# Binder design notebook: DUF2288 domain-containing protein

The target is the DUF2288 domain-containing protein from an unclassified Cyanobacterium.

Target sequence: MSDLKTQLQEQIAEIDWKDLIPHAQRDVIIVVHDNLDLIEVANAIALNDTKTIENLISEQLIQKPNTEQLSQWNSQPTTQFQTVIVQPFVLIKNCQ

Starting binder, the first parent sequence: SSEIEELAEKAAEFLDPNQRELLKKLARYFSESEDEEEKELFIDFLREFLDRLEEGEEGNARILFLLFLSDFKKRLEERKKEKQ

Predicted starting complex, target first:
């Protein structure tokens, strides 16, 4: 396990949507599909692995929040997400 | 179209050659478009992308471009469905 992945793993936190809103306003939220490992995606971003990121986007496994998601989460601002930060991006994944 | 060309030229500075070529093609297409709503969506995409870069995120420009472009494509597709 690399120092980077270990650092990312230690950063994971469950954060309410209300506390993520400023990041959404800056367009830095990346929504990660439930089937993906949040840390693997974060690691790819941190390493600037654009080929991997492009593939994930094309498969719709990562994306910016869409209008329906934002509307839903804004109406339920205590919705929690697993969250990790890779500046400037804030990666979120649904909690179970 | 002059605004589209200006914004695209600024954005291209931060992109790799393949992304620059893609952006050039898109800018030409939307500059010539008669659909003002499509042009405004494209302008918004470029403005939003450049705004994020001005906040000091140049090192992440390639990833940011991919995310913003994907979002723009989805918005364009949603608009076409509403017109049908």
């Amino acid at each position: 396990m690399s120092d980077l992945k270990t650092q990312l793993q230690e950063q994971i936190a469950e954060i309410d949507w209300k506390d993520l809103i400023p990041h959404a306003q800056r367009d830095v939220i990346i929504v990660v599909h439930d089937n993906l490992d949040l840390i693997e995606v974060a690691n790819a971003i941190a390493l600037n692995d654009t080929k991997t990121i492009e593939n994930l986007i094309s498969e719709q496994l990562i994306q910016k929040p869409n209008t329906e998601q934002l509307s839903q989460w804004n109406s339920q601002p205590t919705t929690q997400f697993q969250t990790v930060i890779v500046q400037p991006f804030v990666l979120i994944k649904n909690c179970q | 179209s002059s605004e589209i060309e200006e914004l695209a030229e600024k954005a291209a500075e931060f992109l790799d050659p393949n992304q620059r070529e893609l952006l050039k093609k898109l800018a030409r297409y939307f500059s010539e478009s008669e659909d003002e709503e499509e042009k405004e969506l494209f302008i918004d995409f470029l403005r939003e992308f450049l705004d994020r870069l001005e906040e000091g995120e140049e090192g992440n420009a390639r990833i940011l471009f991919l995310l913003f472009l994907s979002d723009f494509k989805k918005r364009l597709e949603e608009r076409k469905k509403e017109k049908q």

Every structure and every outcome below is a prediction model's reading of the interface, not a laboratory measurement.

## 1. Arg62→Asn, Leu64→Ser, Leu66→Glu

This candidate carries three substitutions on binder helix 4: Arg62→Asn, Leu64→Ser and Leu66→Glu. Its affinity for the target is estimated to be close to that of the parent sequence, which stays in place. Arg62 loses its contact with the target's Thr50 on becoming Asn, and Ser64 keeps only a faint touch on Phe89, where Leu64 sits firmly. Glu66 still lies against the target's Glu54, but now as one negative charge near another. These changes look unfavorable, so the contacts do not explain the even result, and the three effects cannot be separated.

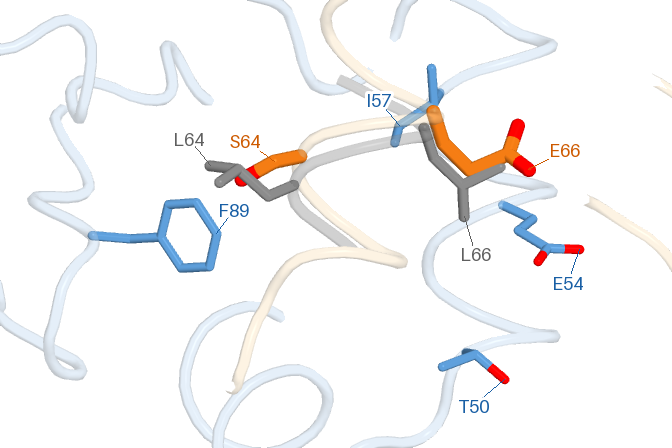
Leu66→Glu and Leu64→Ser near target residues Thr50, Glu54, Ile57 and Phe89, with old side chains gray, new ones orange and the target's residues blue. Each close-up shows one of several predicted models, with close polar atoms joined by dashes; the text goes by what most predictions agree on, which may be fewer bonds.

## 2. Arg52→Met

The substitution is Arg52→Met, on binder helix 3. As far as binding the target goes, it is predicted to be beneficial, and the candidate becomes the parent sequence. Arg52 forms a salt bridge with the target's Asp27 and hydrogen-bonds to the backbone of Arg26. Met52 gives up both and lies against Pro88 and Phe89 instead, while the binder shifts in its placement. Elsewhere, binder Arg62 gains a salt bridge with the target's Glu54, and Leu66 reaches Ile57. A likely reason is that methionine's nonpolar side chain suits the nonpolar Pro88 and Phe89.

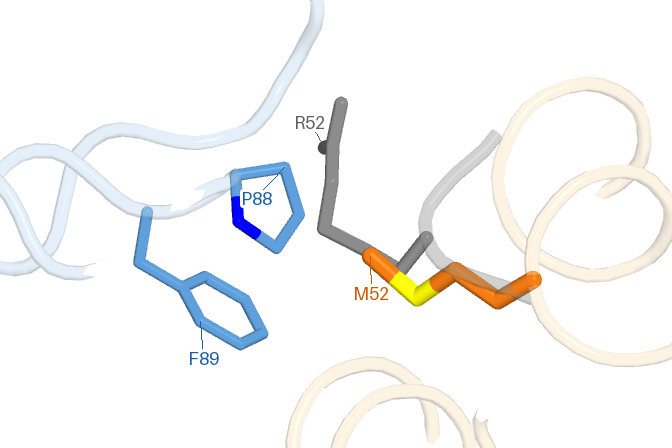
Arg52→Met near target residues Pro88 and Phe89, with the old binder laid onto the new pose.

## 3. Glu55→Asp, Gly59→Lys

Two substitutions come together: Glu55→Asp on helix 3 and Gly59→Lys on helix 4. Computationally, the binder carrying them binds favorably compared with the parent sequence, and it takes over that role. Residue 55 has no steady target contact before or after. Residue 59 changes more: Gly59 only grazes the target's Asn48, whereas Lys59 rests against it. The longer side chain probably helps by giving this position something to reach with, though the pair is not tested apart.

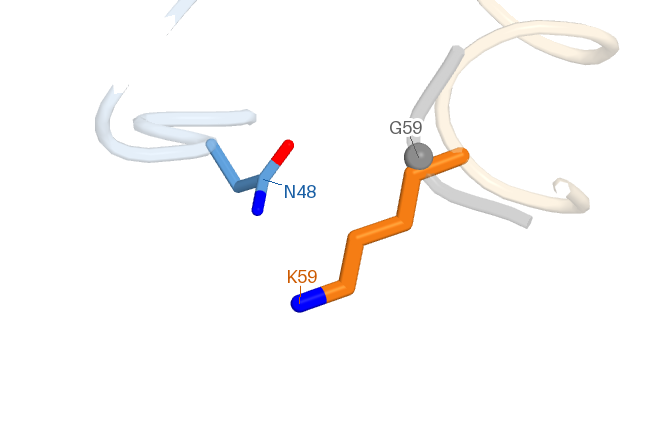
Gly59→Lys near target residue Asn48.

## 4. Gly56→Ser

The substitution is Gly56→Ser, in the loop between binder helices 3 and 4. When it is introduced, the complex with the target is predicted to be far weaker, so the parent sequence is kept. Gly56 makes no steady contact, and Ser56 adds just a light touch on the target's Pro88. The placement shifts, however: Glu48 loses its salt bridge with Arg26, and Met52 leaves Phe89 for Val28. Binder Ile63 and Leu67 gain contacts at the same time. Perhaps the loop needs the backbone freedom that glycine allows, but the mixed contacts do not settle it.

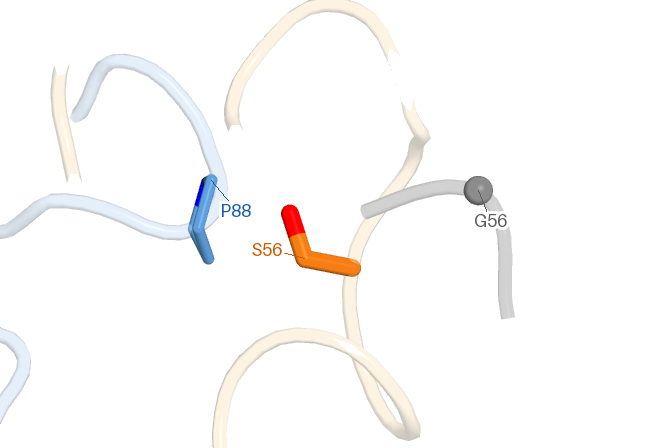
Gly56→Ser near target residue Pro88, with the old binder laid onto the new pose.

## 5. Leu64→Ile, Arg75→Asp

Both substitutions, Leu64→Ile and Arg75→Asp, fall on helix 4. In this candidate, recognition of the target is predicted to be poorer than in the parent sequence, which stays. Leu64 lightly touches the target's Asp27 and Phe89; Ile64 sits more firmly on Phe89. Arg75 has a slight contact with Thr67, and Asp75 has none. The better contact at 64 does not account for the loss, and nothing else in the contacts gives a clear reason for it.

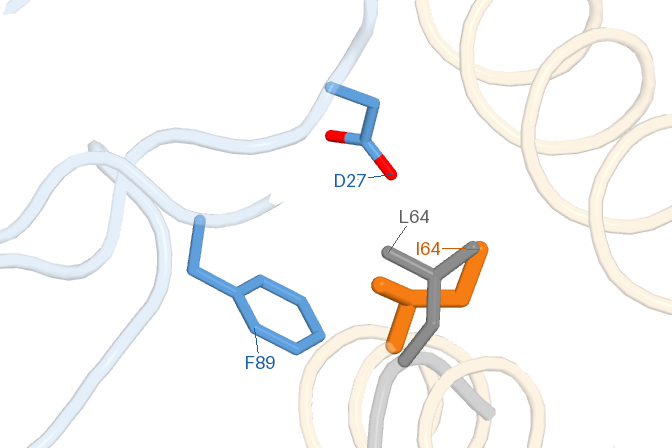
Leu64→Ile near target residues Asp27 and Phe89.

## 6. Glu48→Leu, Met52→Ala, Asn60→Gly

This candidate combines Glu48→Leu and Met52→Ala on helix 3 with Asn60→Gly on helix 4. Against the target, it is predicted to perform far worse than the parent sequence, which is retained. Leu48 keeps the contact with the target's Val28 but cannot form Glu48's salt bridge with Arg26. Ala52 loses Pro88 and Phe89 altogether, and Gly60 keeps only a trace of Phe89. The shared problem may be lost side-chain bulk over Pro88 and Phe89, but no single substitution can be blamed here.

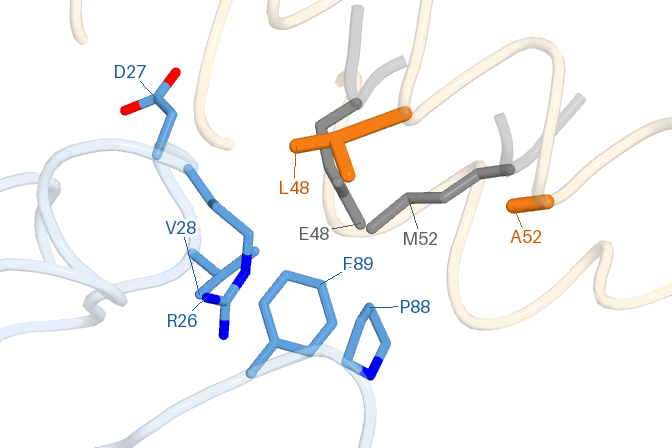
Glu48→Leu and Met52→Ala near target residues Arg26, Asp27, Val28, Pro88 and Phe89.

## 7. Arg28→Lys, Arg62→Glu

The substitutions are Arg28→Lys on helix 2 and Arg62→Glu on helix 4. The candidate's affinity for the target is estimated to be close to that of the parent sequence, which is unchanged. Residue 28 has no steady target contact in either form. At 62, a salt bridge with the target's Glu54 is replaced by two negative charges facing each other. That ought to cost something, yet the prediction barely moves, and the contacts do not say why.

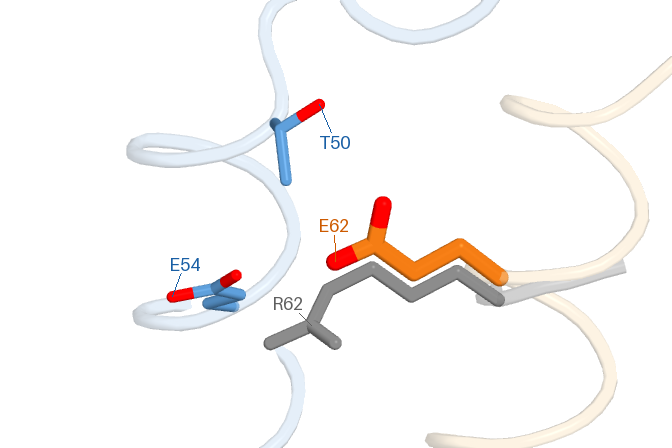
Arg62→Glu near target residues Thr50 and Glu54.

## 8. Glu48→Lys, Leu64→Ala

Here Glu48→Lys on helix 3 is paired with Leu64→Ala on helix 4. As far as binding the target goes, the pair is predicted to be detrimental, and the parent sequence remains. Glu48 pairs with the target's Arg26 and lies on Val28; Lys48 keeps neither contact, hydrogen-bonding to the backbone of Arg26 instead. Ala64 retains a faint touch on Phe89, and Met52 lets go of Pro88 and Phe89. A plausible reason is that lysine's positive charge cannot pair with Arg26, though the smaller side chain at 64 may contribute.

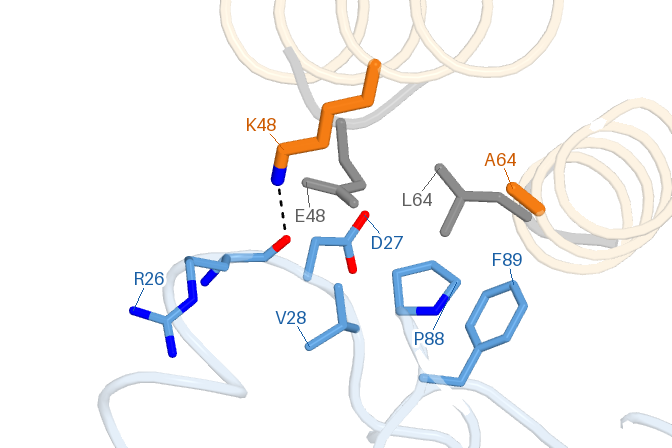
Glu48→Lys and Leu64→Ala near target residues Arg26, Asp27, Val28, Pro88 and Phe89.

## 9. Arg62→His

The only substitution is Arg62→His, on helix 4. Computationally, the binder carrying it binds far less favorably than the parent sequence, which is kept. His62 trades the salt bridge with the target's Glu54 for a hydrogen bond to Asn48 and contact with Thr50. On helix 3, Glu48 loses Arg26 and Val28, and Met52 loses Pro88. Losing the Glu54 pairing is not a sufficient explanation, since the candidate with Glu62 loses it too and holds level; the changes on helix 3 may matter more.

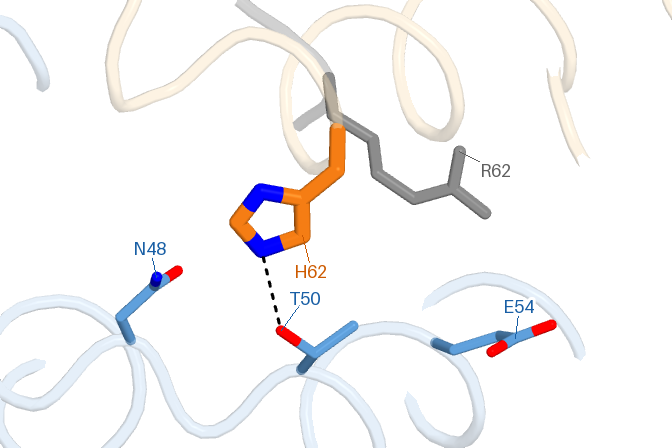
Arg62→His near target residues Asn48, Thr50 and Glu54.

## 10. Leu66→Phe

The substitution is Leu66→Phe, on helix 4. When it is introduced, the complex with the target is predicted to be weaker, and the parent sequence stands. Phe66 still rests on the target's Glu54 and Ile57, as Leu66 does. Away from the site, Glu48 loses its salt bridge with Arg26 and Leu67 loses Ile62. The bulkier aromatic ring may fit less comfortably, disturbing neighboring contacts.

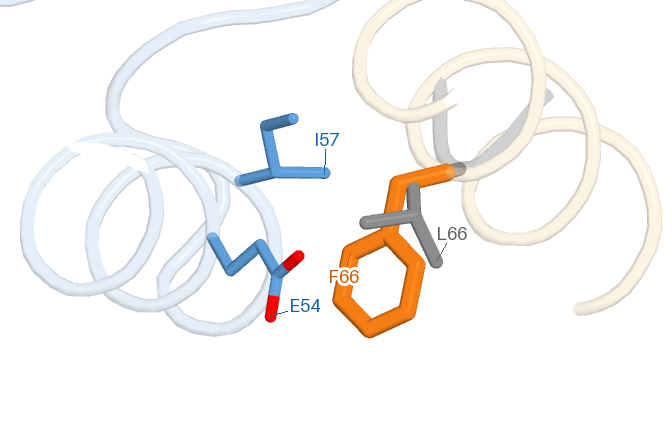
Leu66→Phe near target residues Glu54 and Ile57.

## 11. Phe45→Arg, Asn60→Gly, Arg62→Glu

Three substitutions are made: Phe45→Arg on helix 3, with Asn60→Gly and Arg62→Glu on helix 4. In this candidate, recognition of the target is predicted to be far poorer than in the parent sequence, which stays. Before the change, Phe45 grazes the target's Asp27, Asn60 covers Pro88 and Phe89, and Arg62 pairs with Glu54. Afterward the binder's placement is too uncertain for its contacts to be read, so the individual effects remain unknown.

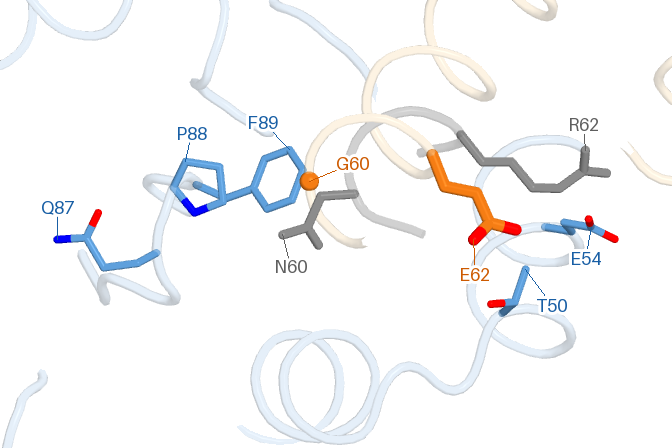
Asn60→Gly and Arg62→Glu near target residues Thr50, Glu54, Gln87, Pro88 and Phe89.

## 12. Phe45→Leu, Arg62→Glu, Leu67→Met

This candidate has Phe45→Leu on helix 3 and Arg62→Glu and Leu67→Met on helix 4. Against the target, it is predicted to perform far worse than the parent sequence, which is retained. Leu67 is well engaged beforehand, touching the target's Ile30, Ile57, Ile62, Gln63 and Lys64. Once again, the model finds no dependable placement for the new binder. Disturbing Leu67 may be costly, but this combination cannot prove it.

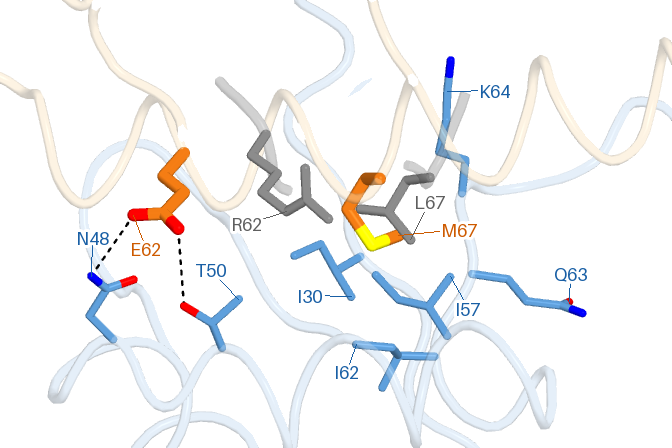
Leu67→Met and Arg62→Glu near target residues Ile30, Asn48, Thr50, Ile57, Ile62, Gln63 and Lys64.

## 13. Lys59→Arg, Leu66→Val

Both substitutions, Lys59→Arg and Leu66→Val, are on helix 4. The candidate's affinity for the target is estimated to be far lower than that of the parent sequence, which does not change. Arg59 still rests on the target's Asn48, and Val66 still meets Glu54 and Ile57. Leu67 loses Ile62, and Arg62 now lies against Glu54. Valine's smaller side chain may fill the space at 66 less well, but the largely preserved contacts do not explain so large a drop.

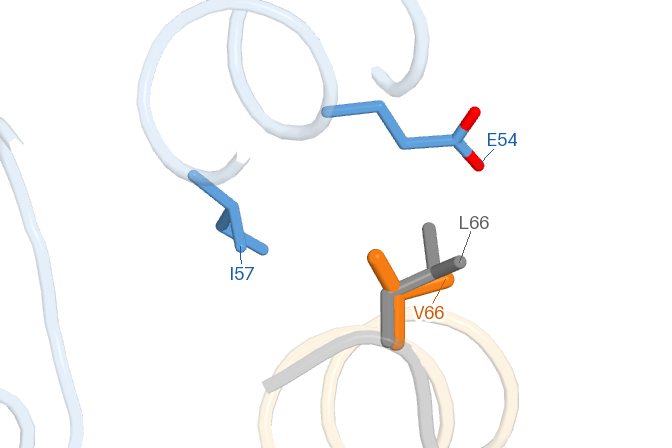
Leu66→Val near target residues Glu54 and Ile57.

## 14. Phe45→Arg, Glu48→Leu, Leu64→Met

The substitutions are Phe45→Arg and Glu48→Leu on helix 3, and Leu64→Met on helix 4. As far as binding the target goes, the trio is predicted to be beneficial, and the candidate becomes the parent sequence. Phe45 only grazes the target's Asp27, while Arg45 forms a salt bridge with it. Leu48 gives up Glu48's contacts with Arg26 and Val28. Met64 sits firmly on Phe89, as Met52 withdraws from Pro88 and Phe89. Binder Gln19 also gains a hydrogen bond to Glu54. The opposite charges of Arg45 and Asp27 probably help, but the three shares are not separated.

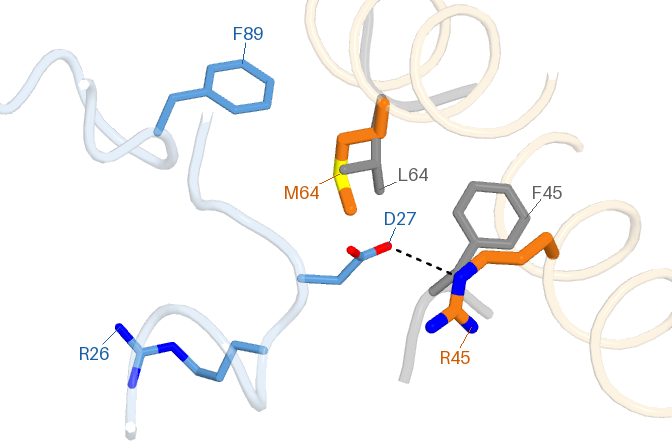
Leu64→Met and Phe45→Arg near target residues Arg26, Asp27 and Phe89.

## 15. Asn60→Gly

Asn60→Gly, on helix 4, is now tried alone. Computationally, the binder carrying it binds far less favorably than the parent sequence, which is kept. Asn60 lies against the target's Pro88 and Phe89; Gly60 barely meets Phe89. With no side chain, glycine likely leaves this patch uncovered, and here no other substitution shares the blame.

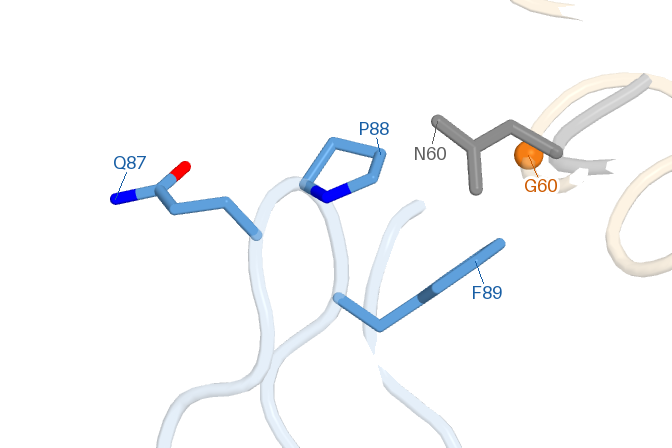
Asn60→Gly near target residues Gln87, Pro88 and Phe89.

## 16. Arg62→Lys

The substitution is Arg62→Lys, on helix 4. When it is introduced, the complex with the target is predicted to be weaker, so the parent sequence stays. Lys62 keeps both the positive charge and the salt bridge with the target's Glu54. The listed contacts therefore do not explain the loss; charge alone is evidently not all that counts here.

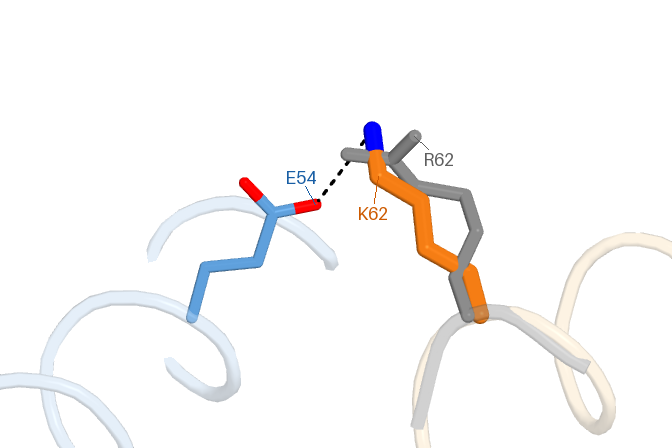
Arg62→Lys near target residue Glu54.

## 17. Asn60→Ile, Leu66→Asn

Two helix 4 substitutions are combined: Asn60→Ile and Leu66→Asn. In this candidate, recognition of the target is predicted to be far poorer than in the parent sequence, which remains. Ile60 still covers the target's Pro88 and Phe89, but Asn66 hardly reaches Glu54 and Ile57, and Gln19 loses its hydrogen bond to Glu54. The polar Asn66 is probably a poor match for Ile57, though Ile60 may also contribute.

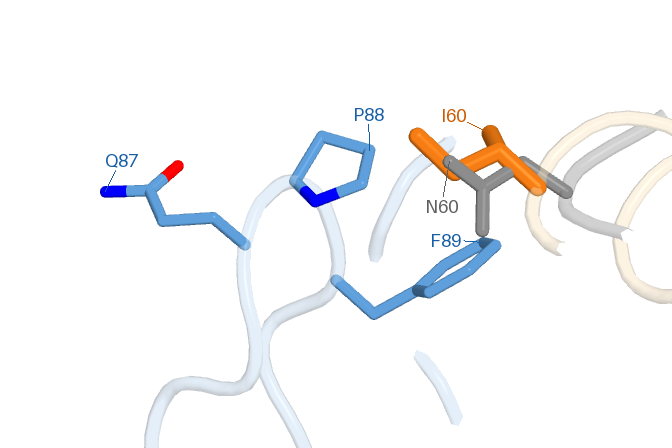
Asn60→Ile near target residues Gln87, Pro88 and Phe89.

## The best design

The best candidate is the parent sequence set in trial 14. It differs from the starting binder by Phe45→Arg, Glu48→Leu, Arg52→Met, Glu55→Asp, Gly59→Lys and Leu64→Met, and is predicted to bind far better.

Final sequence: SSEIEELAEKAAEFLDPNQRELLKKLARYFSESEDEEEKELFIDRLRLFLDMLEDGEEKNARIMFLLFLSDFKKRLEERKKEKQ

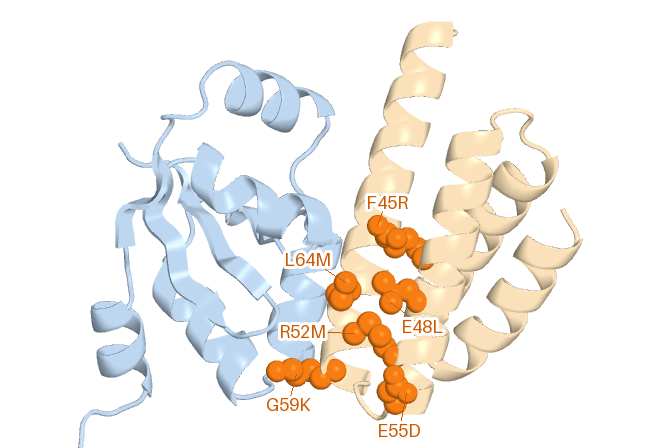
The whole final complex, with the target pale blue, the binder pale orange and the side chains that differ from the start shown as orange spheres.

## What this target wants from a binder

The predictions favor a helix 4 that keeps its side chains on the target's nonpolar surface. Asn60 is the clearest case: it covers Pro88 and Phe89, and glycine there is heavily penalized even alone. Isoleucine keeps the contact but fails alongside Leu66→Asn, so its own effect is open. Position 66 favors leucine against Ile57 and Glu54. Phenylalanine alone is worse, and valine and asparagine appear only in failing pairs, although glutamate is tolerated in one trio. Leu67, at the center of the nonpolar contacts, is best left alone, on suggestive evidence only.

At position 64, methionine on Phe89 belongs to the best design, while isoleucine and alanine occur in weaker pairs. At 52, methionine improves on arginine by itself, though its contacts with Pro88 and Phe89 are gone in the final complex.

Charge helps in places. Arg45 opposite the target's Asp27 appears in the best design, but also in a failed trio. Lys59 beside Asn48 arrives with an improvement. Arg62 opposite Glu54 is the safest choice at its position: lysine and histidine are worse alone, while asparagine and glutamate each pass in one combination, so the salt bridge is not the whole story.

The predictions also advise against replacing Gly56 with serine, even though glycine itself makes no steady contact. Position 48 depends on its surroundings: leucine appears in both a failed trio and the best design.